Target, an HMG box domain-containing protein from Diversispora epigaea: MNSFDTLLANINRNNIHPPPEIEEVLNFFNSKKPMRDYNRCHTYKIFRYSVAKECKRIGEFNAILIGRTTNHLWNTSTSQEKAEYFNLAQRLYKKNKIYPTRRSSERKSITTVI
Starting nanobody, with residues numbered sequentially along each chain as shown: QVKLEESGGGLVQAGGSLRLSCAASGSTSSIDDMGWFRQAPGKEREFVADIDLVDGSTYYADSVKGRFTIYRDNYKNTVYLQMNSLKPEDTAVYYCNAFVLVEGEDYWGQGTQVTVSS

Computed backbone of the complex, before any changes:
Amino acid sequence: MNSFDTLLANINRNNIHPPPEIEEVLNFFNSKKPMRDYNRCHTYKIFRYSVAKECKRIGEFNAILIGRTTNHLWNTSTSQEKAEYFNLAQRLYKKNKIYPTRRSSERKSITTVI
Amino acid sequence: QVKLEESGGGLVQAGGSLRLSCAASGSTSSIDDMGWFRQAPGKEREFVADIDLVDGSTYYADSVKGRFTIYRDNYKNTVYLQMNSLKPEDTAVYYCNAFVLVEGEDYWGQGTQVTVSS
């Protein structure tokens, strides 16, 4: 039995596309200390969050298996589906600029591997 | 549960190099990212570098790009931070971090002191 094929067969793509609401991602990004830096909330990381949430619903917690599944689902996503995640990432970046002071000065890296 | 152990800190002159190590143990198969943060006296903890253990992508704070390199051991749950061209402003306690996405949890080491003298 192939764990990857079993996990993939149980995934409901409707729980991954369209992206989650911006408030859900903001709450996840900002709820832990020290900070979920906005630098960790780029397009691919938001997508992986959505896939991990669906895997958790199914009962799968293995990061390597979830990561393989995430890569597969990203690579088989349409250009429009990918653009929706990119749009969400850009809106999150703009929203974080509204929260001044005491923020970490780290600038983030932009993911280029996706 | 994940436990992290840092090593490799010390005293070094400006322009010098150090390599930090962080070994993860426990439930390591659930770790998505490992990375480094640092905290200088009187300052808030700040991001330094991160490596995605699933796809190998690396991320750096602007202040360390080109001088620091994060990488992993392919056969161990260990990440390294190679720190070159060190400056006095790099002086801080360096903390290893591991992130478990399905839990939404960060795990932290105890820290290792890096002191860069002028």
The structures, contacts and binding outcomes recorded here were all computed; none was measured at the bench.

The first edit was S30I, in the binder's CDR1 loop. The model had the S30I variant leaving the interface with the target about intact. S30 had made only light contact with the target's F61 and A63; I30 rested against the target's I64 instead. The pose shifted as well: the binder's D52 gained an H-bond to H42, F99 met F29 and D106 met K33, while W108 came away from P34. The nonpolar contact gained at position 30 may simply have been offset by the loss elsewhere. The parent sequence stayed as it was.

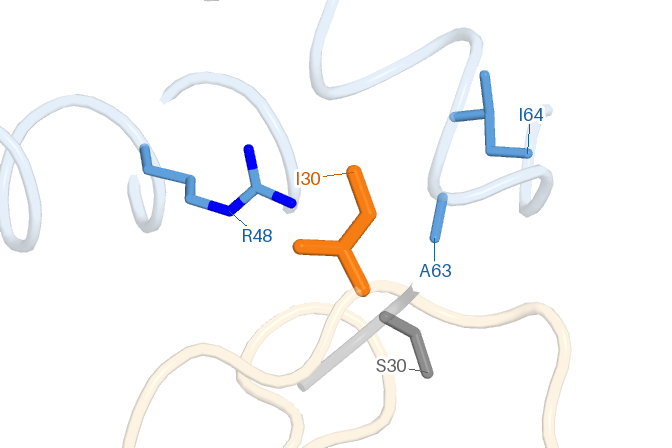
Close-up of S30I, the old binder laid onto the new pose, with the old side chain gray, the new one orange and the target's R48, A63 and I64 blue. Throughout, dashed lines are the polar contacts of just the one model drawn; the text counts only contacts that most of the models share.

Next came V54D, in CDR2. Under the V54D variant, interaction with the target was predicted to be disfavoured. In the parent sequence, V54 lay against the target's G67, a small nonpolar contact. With D54 the model returned no placement it could trust, so no new contacts can be read. A likely reason is that a charged side chain suited this spot less well than a compact nonpolar one. The parent sequence was kept.

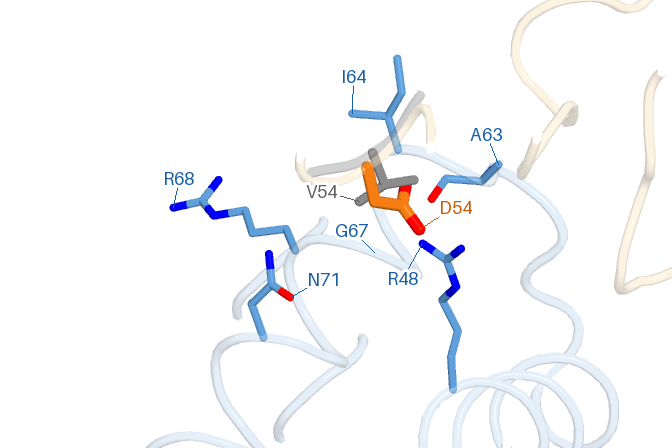
Close-up of V54D, the variant laid onto the earlier design's pose, with the target's R48, A63, I64, G67, R68 and N71.

The third variant carried F99V, in CDR3. Entry for the F99V variant, by prediction: impaired binder. F99 had set its aromatic ring against the target's F28 and R36. Valine is also nonpolar but much smaller, and the model gave no dependable pose for it. The inference is that V99 could not cover the surface the ring had covered. S30 and V54 were back in place here, and F99 was restored afterwards.

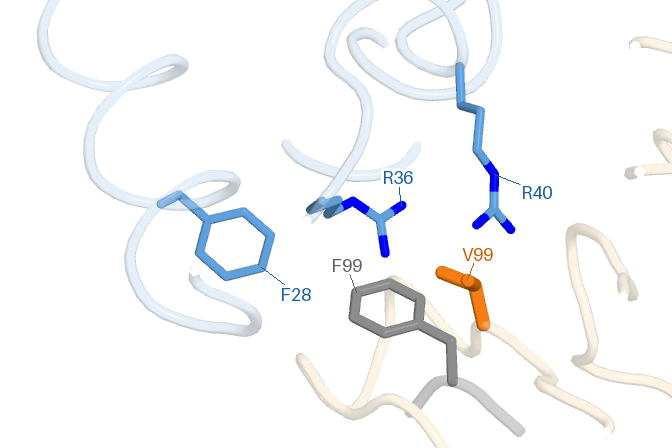
Close-up of F99V, with the target's F28, R36 and R40.

Two edits were then made together: D32Y in CDR1 and G104R in CDR3. The double variant's predicted binding to the target underperformed the running best. D32 had formed a salt bridge with the target's R48, and G104 had lightly touched F28 and K32. Neither Y32 nor R104 was placed reliably. R104 would have brought positive charge close to the target's K32, a plausible source of repulsion, but the two edits were not separated, so neither can be blamed. The parent sequence carried on unchanged.

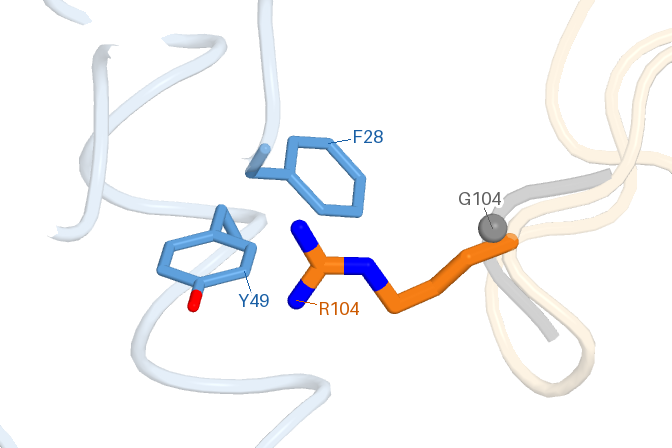
Close-up of G104R, the variant laid onto the earlier design's pose, with the target's F28 and Y49.

V102G followed, again in CDR3. The predicted grip of the V102G variant on the target loosened. V102 had rested its side chain against the target's A52 and F61, while its backbone made an H-bond to K56. Glycine has no side chain to offer those nonpolar neighbours, which probably accounts for the result, though the variant's own contacts could not be read with any confidence. V102 was retained.

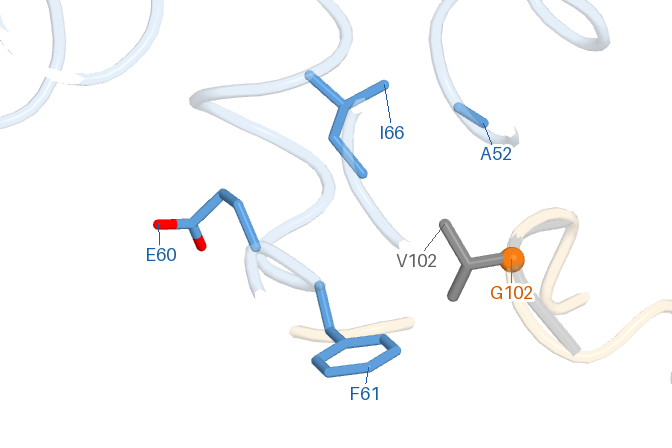
Close-up of V102G, with the target's A52, E60, F61 and I66.

Position 99 was tried again, this time with F99N. For the F99N variant, the predicted binding affinity declined. The parent's F99 still lay against the target's F28 and R36. Asparagine is smaller and polar, and its pose was too uncertain to interpret. Like valine before it, it lacked the aromatic ring, and that shared loss is the simplest inference. The parent sequence kept F99.

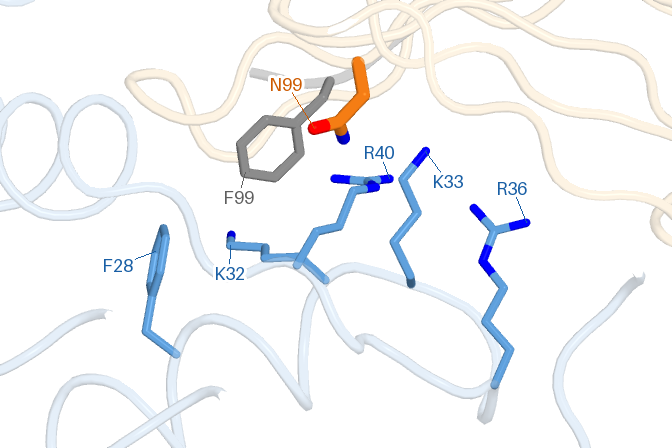
Close-up of F99N, with the target's F28, K32, K33, R36 and R40.

The next variant paired S30R with D32R, both in CDR1. The model predicted that this pair would weaken the interface with the target. S30 had lightly touched the target's F61 and A63, and D32 had been salt-bridged to R48. The double edit replaced a neutral and a negative side chain with two positive ones, next to a target arginine. Charge repulsion is a reasonable inference, but no trustworthy pose showed it, and the two edits' shares remain unknown. Neither was carried forward.

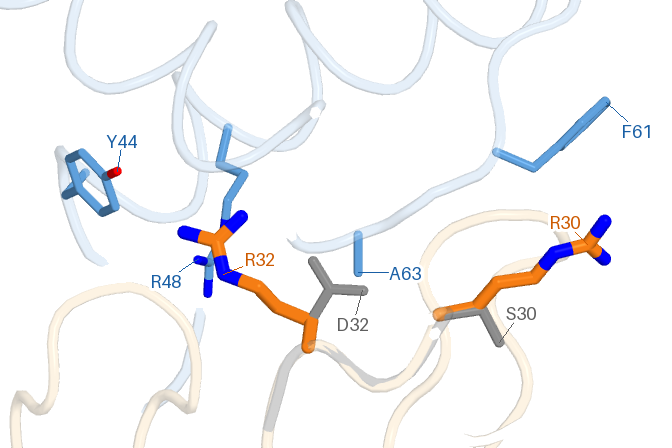
Close-up of D32R and S30R, the variant laid onto the earlier design's pose, with the target's Y44, R48, F61 and A63.

D50G, in CDR2, was then combined with F99V. Under the D50G, F99V variant, interaction with the target was predicted to be disfavoured. D50 had made only slight contact with the target's R40, while F99 held its place against F28 and R36. The model found no reliable arrangement for either new residue. F99V had already been unfavourable by itself, so the lost ring may explain much of this; what D50G added cannot be told. The parent sequence stood.

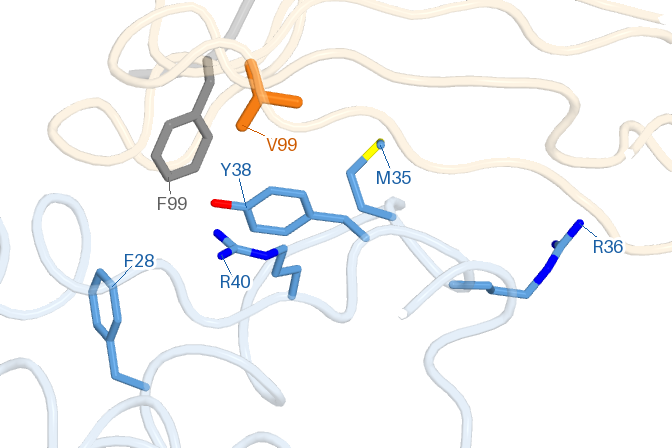
Close-up of F99V, with the target's F28, M35, R36, Y38 and R40.

S30L and V54S, one edit in CDR1 and one in CDR2, were made together. Entry for the S30L, V54S variant, as modelled: impaired binder. S30 had grazed the target's F61 and A63, and V54 had lain against G67. No new contact was clear enough to use. Isoleucine, a close relative of leucine, had been tolerated at position 30, so suspicion leans toward the polar serine at 54, but the pair was never split. Both edits were dropped.

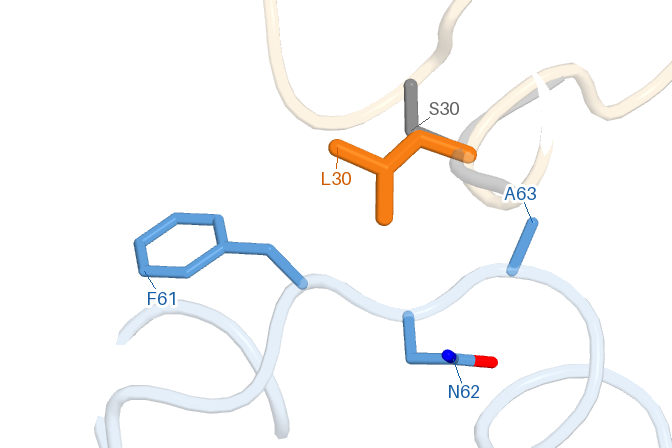
Close-up of S30L, the variant laid onto the earlier design's pose, with the target's F61, N62 and A63.

The next edit was D55F, in CDR2. The D55F variant's predicted binding to the target outperformed the running best. D55 had made no steady contact with the target. F55 lay against the target's Y44, G67 and N71. As the pose shifted, the binder's N97 gained an H-bond to R36, and the backbone H-bond from V102 to K56 was lost. The inference is that an idle charged side chain gave way to an aromatic one with a broad surface to bury, partly against another aromatic residue. D55F entered the parent sequence.

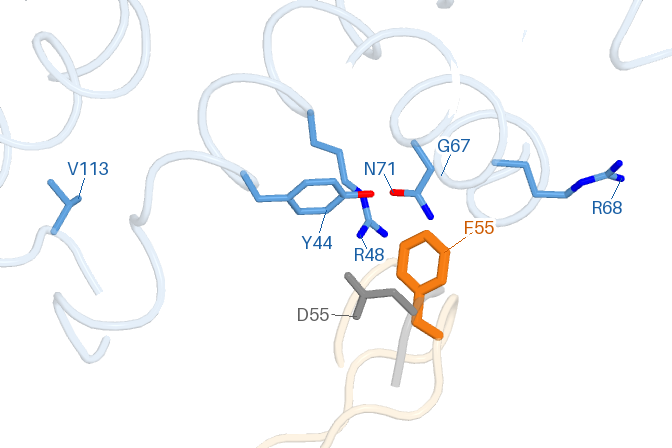
Close-up of D55F, with the target's Y44, R48, G67, R68, N71 and V113.

With F55 in place, D33G was tried in CDR1. The predicted grip of the D33G variant on the target loosened by a wide margin. D33 had touched the target's R40 and formed salt bridges with both R40 and K45. Glycine carries no charge and no side chain, so it could answer neither basic residue, which likely contributed to the large drop. The variant's pose was not dependable enough to show what replaced those contacts. D33 was kept.

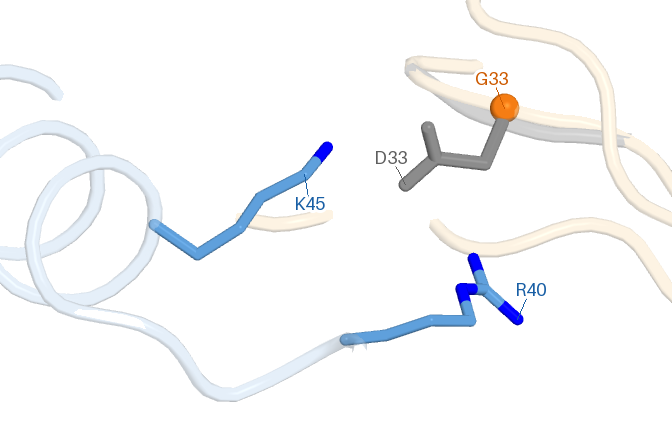
Close-up of D33G, the variant laid onto the earlier design's pose, with the target's R40 and K45.

S29G in CDR1 and D106N in CDR3 were made as a pair. For the S29G, D106N variant, the predicted binding affinity improved. S29 had shared a backbone-to-backbone H-bond with the target's A63, and G29 had no steady contact. D106 had been salt-bridged to R36, while N106 only brushed K32, M35 and R36. Elsewhere the binder's Y59 met R40, F99 met F28 and L101 met K45, while S30 lost its H-bond to the backbone of F61 and V54 left R48 and A63. The local contacts thinned, so they do not explain the gain; it may lie in the shifted pose, and neither edit can be credited alone. Both joined the parent sequence.

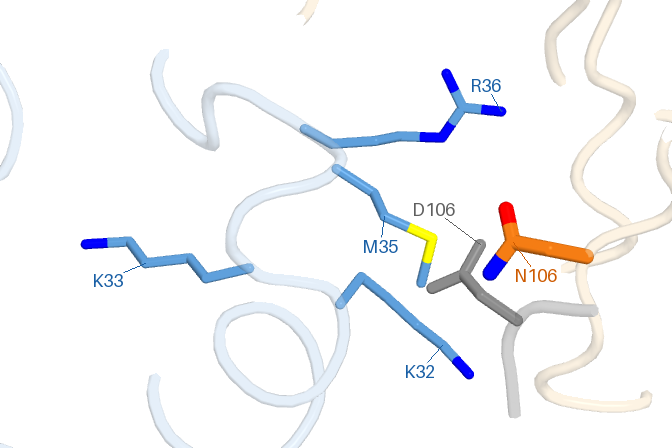
Close-up of D106N, with the target's K32, K33, M35 and R36.

D50N, in CDR2, came next. The model had the D50N variant weakening the interface with the target. D50 now formed a salt bridge with the target's R36; N50 only skimmed K33. The binder's F37 gained contact with P34, but N97 lost its H-bond to R36 and W108 lost its contact with M35. Asparagine is close to aspartate in size but has no charge, so the missing negative charge is the likeliest reason. D50 stayed.

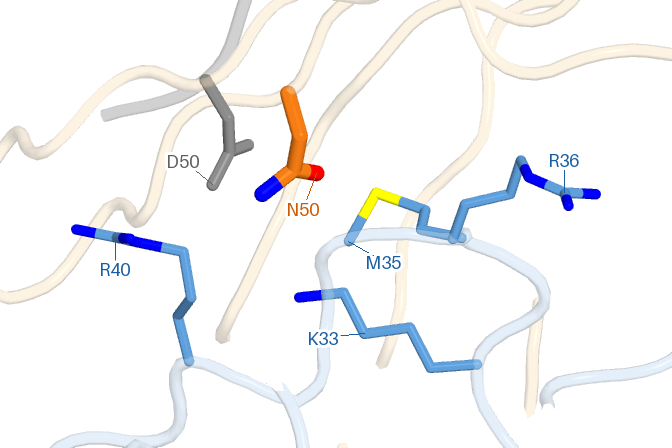
Close-up of D50N, with the target's K33, M35, R36 and R40.

V102E returned to CDR3. Under the V102E variant, interaction with the target was predicted to be disfavoured. V102 had lain against the target's R48, A52, A63 and I66, with its backbone H-bonded to K56. E102 kept that H-bond and the contacts with A52, A63 and I66, and added a salt bridge to R48. The binder's D32 also gained a salt bridge with K45 and E103 a backbone H-bond to K56, while W108 left M35. The gains evidently did not pay; a charged group held among nonpolar residues is a probable cost. V102 remained.

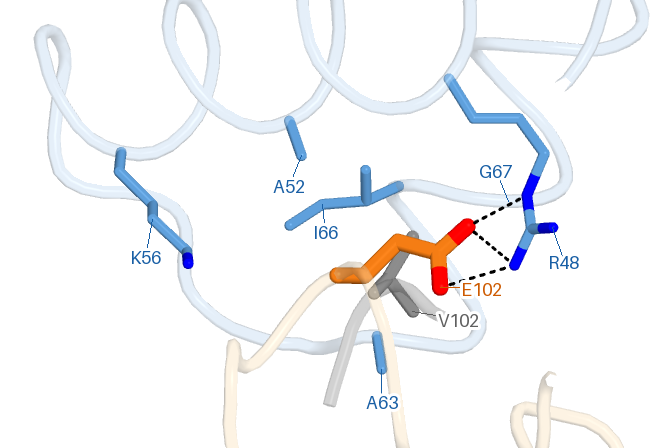
Close-up of V102E, with the target's R48, A52, K56, A63, I66 and G67.

D52G was the next edit, in CDR2. Entry for the D52G variant, by computation: impaired binder. D52 had held a salt bridge with the target's K45. G52 had no lasting contact with the target, and the pose moved. Losing a negative charge that faced a basic residue is the plain inference. The parent sequence kept D52.

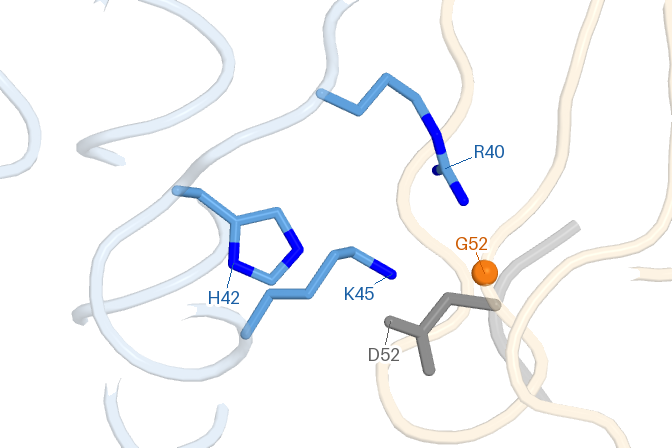
Close-up of D52G, with the target's R40, H42 and K45.

D32S, in CDR1, was tried on the same parent sequence. The D32S variant's predicted binding to the target outperformed the running best by a large margin. D32 had lain against the target's R48 and been salt-bridged to it; S32 only lightly touched R48 and A63. In the shifted pose, the binder's D52 moved its salt bridge from K45 to R48, G29 formed a backbone-to-backbone H-bond with A63, and S30 settled against F61. D33 lost its salt bridge with K45, and L101 left F29. One inference is that a small neutral residue at 32 left R48 free to pair with D52, though the contacts hardly account for so large a gain. D32S was carried forward.

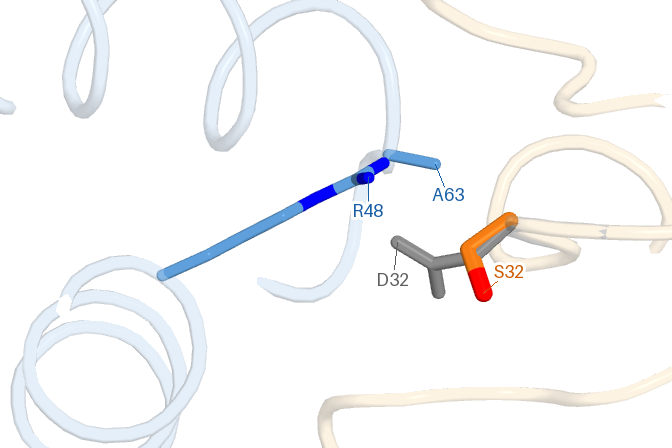
Close-up of D32S, the old binder laid onto the new pose, with the target's R48 and A63.

The best design overall combined S29G, D32S, D55F and D106N, and was predicted to bind far better than the starting nanobody: QVKLEESGGGLVQAGGSLRLSCAASGSTGSISDMGWFRQAPGKEREFVADIDLVFGSTYYADSVKGRFTIYRDNYKNTVYLQMNSLKPEDTAVYYCNAFVLVEGENYWGQGTQVTVSS

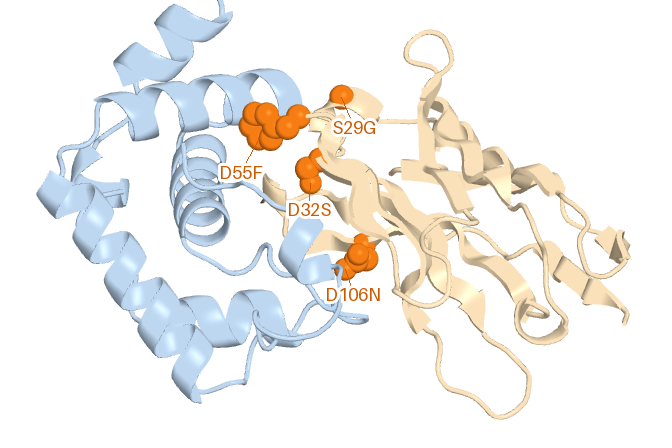
The whole final complex, with the target pale blue, the binder pale orange and the side chains that differ from the start shown as orange spheres.

Taken together, the predictions favored a binder that sets nonpolar and aromatic side chains against this target's greasy patches and keeps a few acids for its many basic residues. In CDR3, position 99 called for an aromatic ring against F28, since both valine and asparagine fell short. Position 102 called for a modest nonpolar side chain near F61 and I66; glycine offered too little and glutamate brought charge. L101, lying against F28, R48 and A52 in the final model, was never varied. In CDR2, phenylalanine at 55 reached Y44, R48, G67 and N71, and valine at 54 was better left alone than made acidic.

Acids earned their place selectively. D50 faced R36 and R40, and D52 faced R48; removing either charge was unfavourable. D33 also appeared important, although its salt bridge with K45 was absent from the best model. At 32, by contrast, small neutral serine was favored over aspartate, so a salt bridge was not worth keeping for its own sake. Position 30 tolerated isoleucine about as well as serine. The benefit of G29 with N106 belongs to the pair.

The predictions advised against shrinking F99, emptying or charging position 102, and stripping the acids at 33, 50 and 52. Added arginines in CDR1, or at 104, look risky against so basic a surface, though they were seen only in combinations. One untested loose end remains: the binder's D62 sits near the target's E106, a pairing of like charges.